Mutations in a minibinder against a DUF1653 domain

A lysine in one of the target's loops, directly after a phenylalanine, is the landmark of this site, offering a binder its charge, its long aliphatic stem and its backbone. The target is a DUF1653 domain-containing protein from Limnoglobus roseus, and the binder is a 93-residue minibinder. None of these binders has been made or assayed, so every structure and binding effect is a prediction.

Target sequence: MTDEVKAGRYRHFKGQEYEVVDVACHHETKEAFVVYRALYGERLTWVRPVADFVARVDVPGGGSVARFLYIGTTCDEFPAEDSGDAREGDASA

Starting binder sequence: QSIKKLYETALNLGKKYKDIDLKGIPAHAIIARGTVTIDGVTYNYTIQVSDSKKGLEVFLWPADDPPPPDDKNYIAVYFDKDNPDAPKFTKLN

Folding the sequences together gives this model.
């Protein structure tokens, strides 16, 4: 299994979603950065060191979770709308 | 905002789903998301199936929080469906 950062859709552990566009290297330091865009709000584009992007986070229910969970390719559709309603269970859960 | 009030709000949001059947729902699935207003301040929330699938984790963070990478300005509450009166809390700054 590759541990490289795949381009595509990711979900932050709080539930907010992003699209990873690419990984860029700083030309002086050679440090690699994930280039990703928020899929909510102003849809700003950000950079973050690869090690930080792929890190895991402790949560109160025990164990750890991926800071950013890969959830699909750019071909997957996820609702980007802000909704106060409970998510429909139209998928087989 | 009082941290106590935030934790109480997050716990109450999760308890609305205390009777949800988690059978067949994957860990980290978003059960609900939305906003809540506390003393005039709006917060985002998600409610997610815990990693263990034994309970729910509720994340709550300010709606005007800058989009990524603020991993610190949120609270989380976990409760086990079998022990709903013993919630666990994290405070991340």
């Amino acid at each position: 299994m590759t541990d490289e950062v795949k381009a595509g859709r990711y979900r932050h552990f709080k539930g907010q979603e992003y699209e990873v566009v690419d990984v860029a290297c700083h030309h002086e330091t050679k440090e690699a950065f994930v280039v990703y865009r928020a899929l909510y709000g102003e849809r700003l584009t950000w950079v973050r060191p690869v090690a930080d992007f792929v890190a895991r986070v402790d949560v109160p229910g025990g164990g750890s979770v991926a800071r950013f969970l890969y959830i699909g390719t750019t071909c997957d559709e996820f609702p980007a709308e802000d909704s106060g309603d409970a998510r429909e269970g139209d998928a087989s859960a | 905002q009082s941290i106590k009030k935030l934790y109480e709000t997050a716990l109450n949001l999760g308890k609305k789903y205390k009777d949800i059947d988690l059978k067949g729902i994957p860990a980290h699935a978003i059960i609900a998301r939305g906003t809540v207003t506390i003393d005039g301040v709006t917060y985002n929330y998600t409610i997610q199936v815990s990693d263990s699938k034994k309970g729910l984790e509720v994340f709550l963070w300010p709606a005007d929080d800058p989009p990524p990478p603020d991993d610190k300005n949120y609270i989380a509450v976990y409760f086990d469906k079998d022990n709903p009166d013993a919630p666990k809390f994290t405070k991340l700054n």

That lysine is K14. In the starting model, binder F59 and Y74 lie against target F13 and K14, and binder D65 pairs with the lysine's charge. The binder loop from P67 to D71 runs past target W46 and R48, while binder Y78 covers target P60 and G61. Each mutant is compared with the parent sequence, meaning the best design up to that point.

Mutant 1. With T46->D, F59->D and F89->Y, the binder is predicted to bind the target much less readily. No reliable complex emerges, so only the parent's contacts offer clues. There, binder T46 hydrogen-bonds to the target's K14 backbone, F59 rests on target F13 and K14, and F89 only grazes target P60. Putting a carboxylate in place of a ring at a nonpolar contact is a plausible cause, though three mutations share the result.

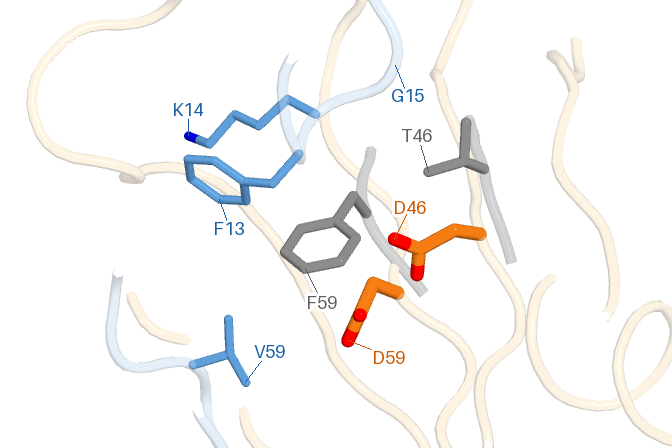
F59->D and T46->D beside target F13, K14, G15 and V59, with old side chains gray, new ones orange and target residues blue. Each close-up shows one of several predicted models, with close polar atoms joined by dashes; the description keeps to bonds found in a majority of the models.

Mutant 2. The predicted outcome of R33->L, D71->E, Y74->E and Y78->H is a loss, with no dependable placement on the target. Leucine cannot reproduce binder R33's hydrogen bond to the target's G15 backbone, and both tyrosines give way to smaller polar groups. Binder D71 engages target H12, R48 and R67 in the parent; glutamate keeps the charge but may overshoot those partners.

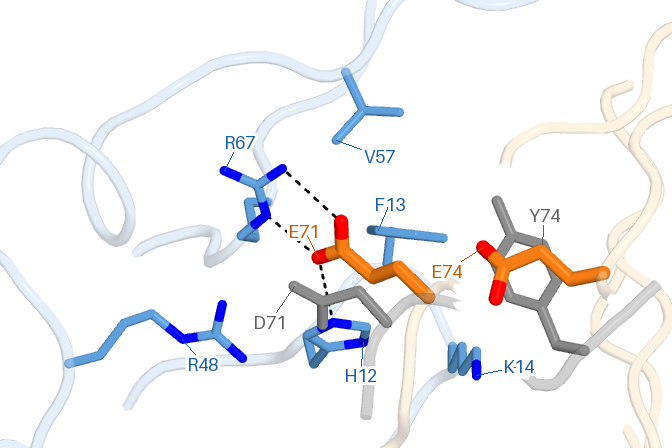
D71->E and Y74->E near target H12, F13, K14, R48 and R67.

Mutant 3. The computed affinity of the I31->L, Y74->R and Y78->L mutant comes out far behind the parent's. Its binding mode is uncertain. Binder I31 has no consistent partner, so suspicion falls on the tyrosines. Position 74 has now taken either charge in a losing mutant, suggesting that target F13 and the stem of K14 prefer a neutral ring.

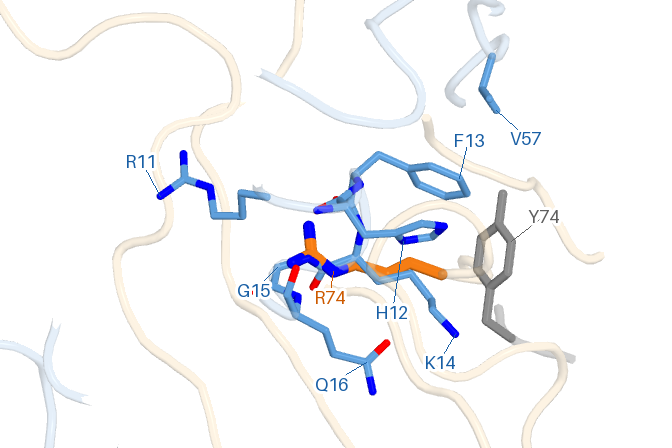
Y74->R, laid onto the parent's pose, near target F13, K14 and G15.

Mutant 4. Once P26->R, I30->L and Y78->G are in the sequence, affinity is expected to be lower. The model cannot settle on a complex. Binder P26 makes no regular contact, while I30 leans on target R11, a fit that leucine's different branching could alter. Glycine at 78 removes the whole side chain covering target P60 and G61, and may loosen its own strand.

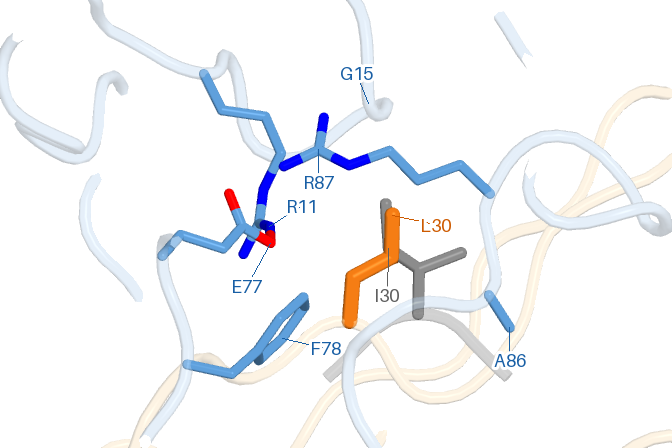
I30->L with target R11 and G15.

Mutant 5. The I31->V, A32->V and Q48->K mutant shows poorer predicted binding and no trustworthy pose. Of these binder positions, only Q48 has a steady contact, a hydrogen bond to the target's F13 backbone. Lysine would replace that neutral amide with a positive charge near target K14, although the valines could also disturb the binder's first strand.

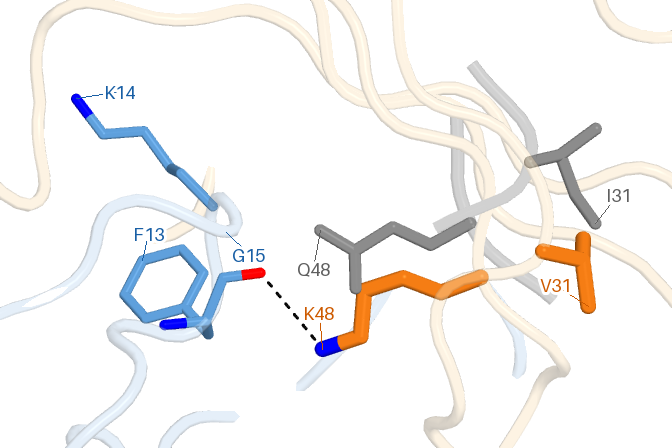
Q48->K and I31->V near target F13, K14 and G15.

Mutant 6. Carrying Q48->V, P68->I, Y78->L and K88->V, the binder is predicted to bind less readily. Its position on the target is unresolved. Valine cannot make binder Q48's side-chain hydrogen bond, and the other mutations reshape the parent's contacts with target W46 (from P68) and P60 (from Y78 and K88). No single cause can be separated out.

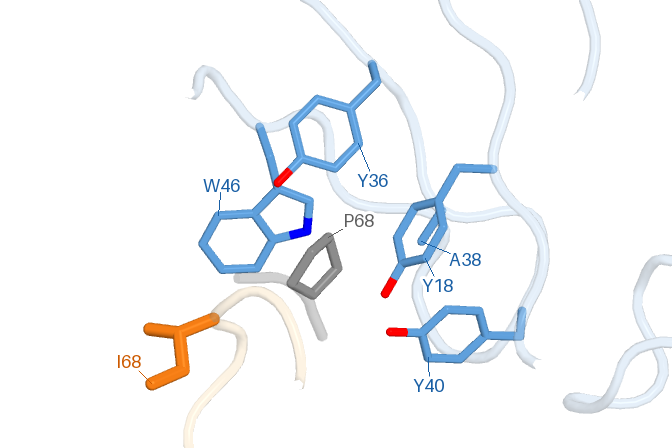
P68->I beside target Y18, Y36, Y40 and W46.

Mutant 7. For G24->A and K88->R, the computed outcome is essentially no change. Binder position 24 stays out of contact. R88 keeps the lysine's contact with target P60 and adds hydrogen bonds to the backbone of P60 and G61. However, the binder moves, and its P69 loses a backbone hydrogen bond to target R48, which may offset the gain. Neither mutation is kept.

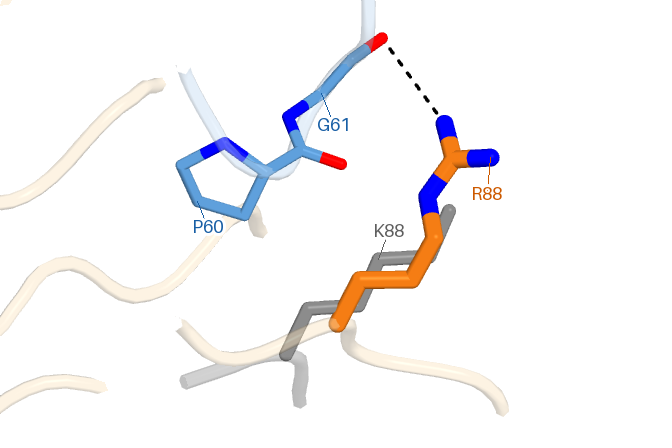
K88->R with target P60 and G61.

Mutant 8. Set against the parent sequence, the modelled affinity of P68->E with Y78->F comes out about even. Binder E68 touches target W46 as proline does, and F78 still covers target P60 and G61, suggesting that the tyrosine hydroxyl is dispensable. A shift in position lets binder Q48 hydrogen-bond to the target's K14 backbone. The parent sequence stays as it is.

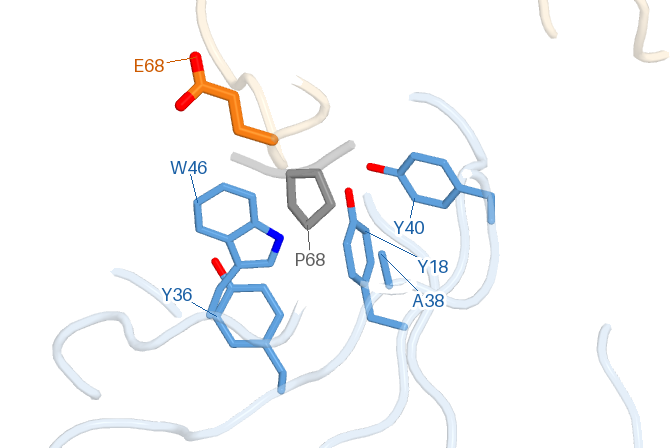
P68->E beside target Y18, Y36, Y40 and W46.

Mutant 9. With H28->Q and W61->H in place, predicted affinity is higher. Binder Q28 retains its backbone hydrogen bond to target R11 and its contact with V65, and the flexible amide now reaches A66 and L69, hydrogen-bonding to the A66 backbone. Binder H61 keeps the tryptophan's contacts with target K14 and Q16 and adds a hydrogen bond to the K14 backbone.

The binder also resettles. Its R33 gains a salt bridge with target E17 but approaches the like-charged R11, while its T46 and E57 lose hydrogen bonds to the target backbone. Either mutation could drive the net gain, and both enter the parent sequence.

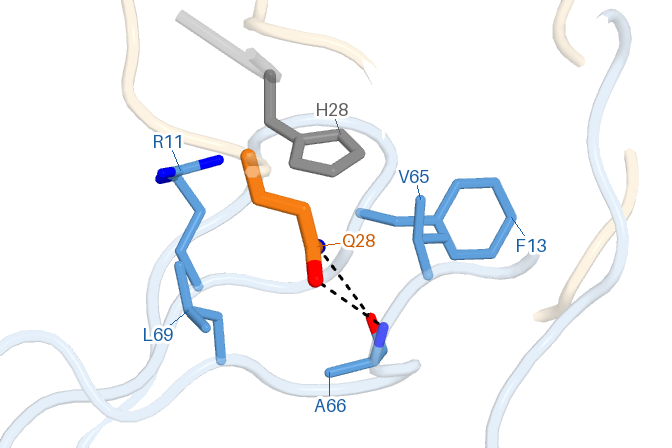
H28->Q with target R11, V65, A66 and L69.

Mutant 10. The D51->E, F59->S and P69->A mutant shows much poorer computed binding, without a credible complex. In the parent, binder F59 lies against target F13 and V59, and binder P69 nestles among target H12, Y18 and F68. Shrinking both probably leaves nonpolar surface uncovered. Glutamate at 51 at least preserves the charge that pairs with target R56.

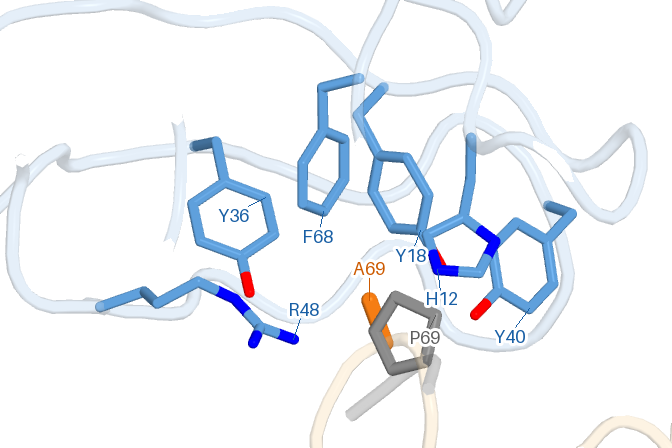
P69->A among target H12, Y18, Y36, R48 and F68.

Mutant 11. Given F59->T and Y78->Q, the binder is expected to bind far less readily. Again no pose can be trusted. Both aromatic rings facing the target's F13, V59 and P60 become polar side chains, which are likely poor substitutes on this largely nonpolar surface.

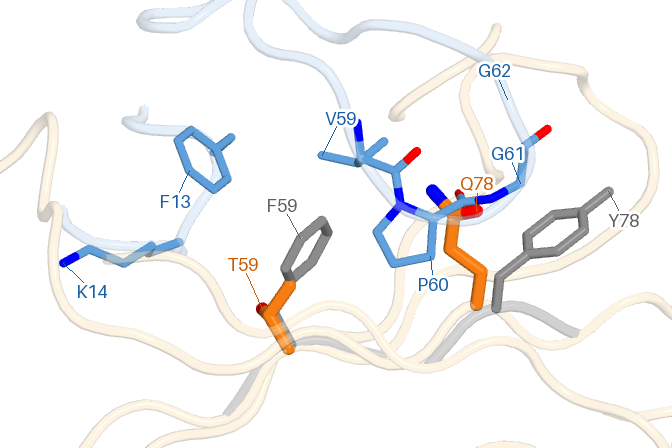
F59->T and Y78->Q, laid onto the parent's pose, near target F13, V59, P60 and G61.

Mutant 12. The modelled outcome of P68->A and P69->H is an improvement. Binder A68 gives up target W46, but its backbone hydrogen-bonds to target H12, Y18 and Y40. Binder H69 keeps the proline's contacts, extends to target Y36 and W46, and hydrogen-bonds to Y36. Replacing prolines frees backbone NH groups, and histidine brings a polar ring to an aromatic pocket; both may help. Although the salt bridge from binder R33 to target E17 is among the contacts lost, both mutations are carried forward.

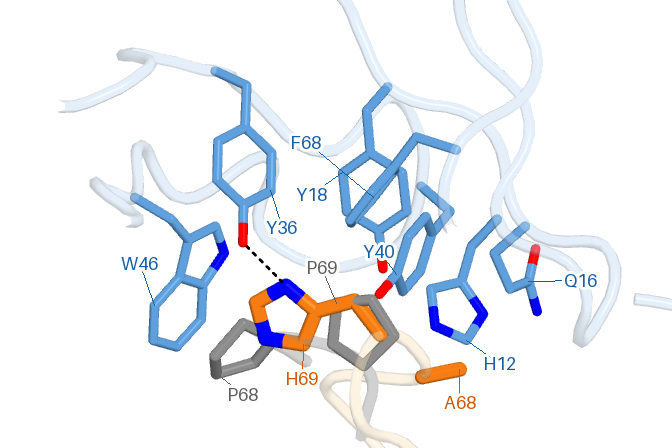
P69->H and P68->A among target H12, Y18, Y36, Y40, W46 and F68.

Mutant 13. The predicted affinity of the T46->N, D51->E, E57->L and T90->D mutant comes out ahead. Where binder T46 only brushes the target, N46 hydrogen-bonds to the backbone of F13 and K14. Binder L57 keeps the contact with target V59 using a better-matched nonpolar side chain. Binder E51 retains the salt bridge to target R56 but loses G63 and S64, and position 90 remains peripheral. Elsewhere, binder F59 gains target V65. N46 and L57 are the likeliest contributors, and all four mutations join the parent sequence.

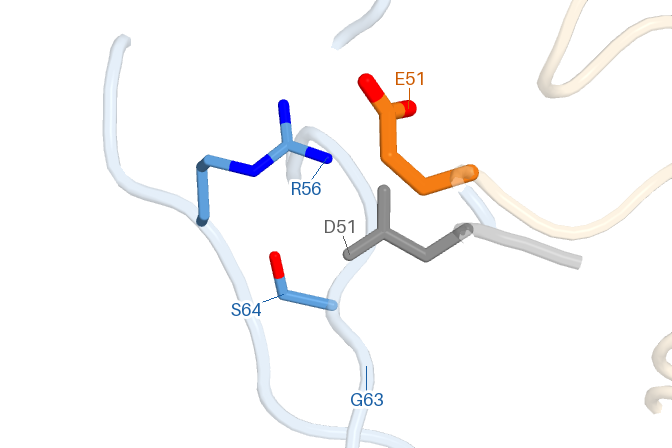
D51->E with target R56, G63 and S64.

Mutant 14. Once Q28->Y, I30->Y, H69->L and Y78->L are introduced, computed affinity is much lower. The binder shifts, and its new tyrosines do form hydrogen bonds, Y28 to target R56 and S64 and Y30 to target R11. But position 28 loses target A66 and L69, and L78 loses target G61. Binder L69 retains only target W46 and R48, abandoning H12, Y18, Y36 and F68, and binder D70 loses a salt bridge to target K14. The emptied pocket may well outweigh the new bonds.

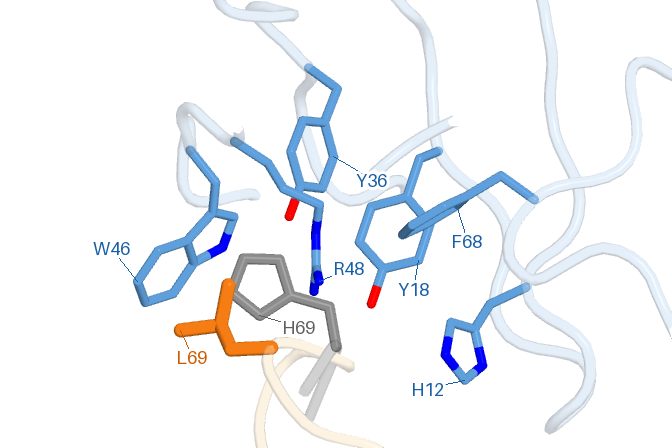
H69->L among target H12, Y18, Y36, W46, R48 and F68.

Mutant 15. The F59->V and D71->A mutant shows far poorer predicted binding, and its docking is unreliable. Valine is nonpolar but probably too short to span target F13, V59 and V65 as binder F59 does. Alanine removes binder D71's hydrogen bond to target H12 and its salt bridge with target R67. Either loss could be decisive.

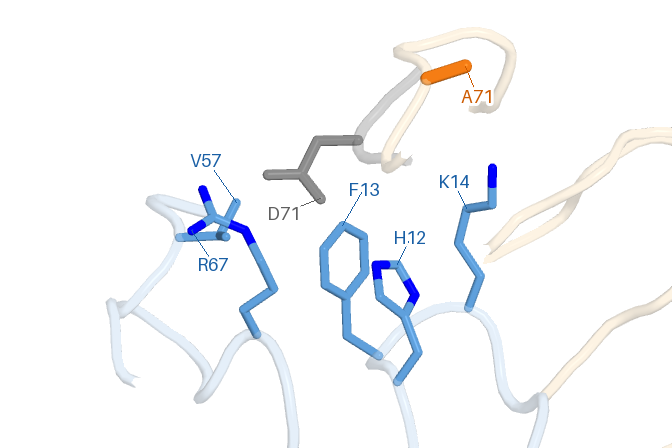
D71->A, laid onto the parent's pose, near target H12, F13 and R67.

Mutant 16. With P67->D, F79->I and F89->I, the binder is predicted to bind more readily. Binder position 67 trades contact with target W46 for a backbone hydrogen bond to target K14, and neither isoleucine touches the target consistently. Binder D70 gains a salt bridge with target R48 and E51 a hydrogen bond to the target's S64 backbone, while A68 and H69 give up some contacts. A rearranged loop may be responsible, but the contacts do not clearly explain the gain. All three mutations are kept.

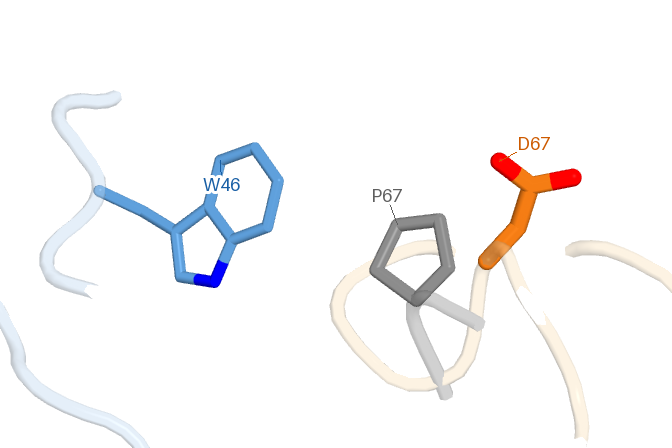
P67->D beside target W46.

Mutant 16 is the best design overall, with a confidently modelled interface and predicted binding far better than that of the starting binder.

Final binder sequence: QSIKKLYETALNLGKKYKDIDLKGIPAQAIIARGTVTIDGVTYNYNIQVSESKKGLLVFLHPADDPDAHDDKNYIAVYIDKDNPDAPKIDKLN

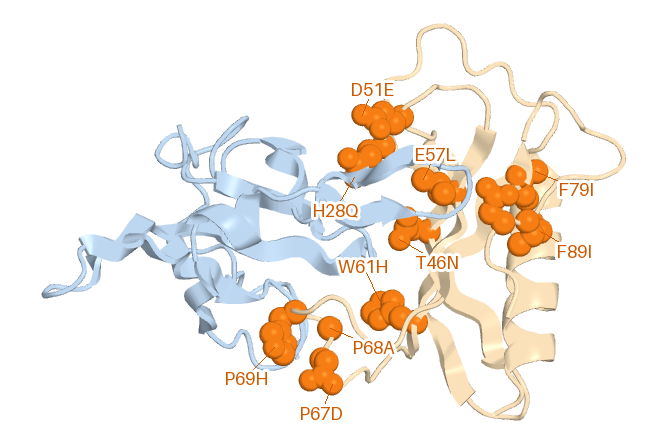
The final complex, with the target pale blue, the binder pale orange and the side chains that differ from the start as orange spheres.

The predictions favor a binder that surrounds target F13 and K14 with aromatic rings and hydrogen-bonding groups. That means phenylalanine at binder position 59, tyrosine at 74, neutral amides at 46 and 48 to meet the target backbone, and aspartate at 65 for the lysine's charge. Target V59 suits leucine at 57, and target P60 and G61 suit tyrosine or phenylalanine at 78. The pocket around target Y18 and W46 favors histidine at 69, in a loop without prolines at 67 and 68. Acidic residues at 51, 70 and 71 answer target R56, R48 and R67, and glutamine at 28 and histidine at 61 fill out the interface.

Avoid smaller or polar replacements for binder F59, a charge at 74, anything but tyrosine or phenylalanine at 78, alanine or leucine at 69, and changes to Q48 or D71. Each appears only in mutants predicted to bind worse. Because every mutant combines several mutations, these preferences are inferences from groups of changes.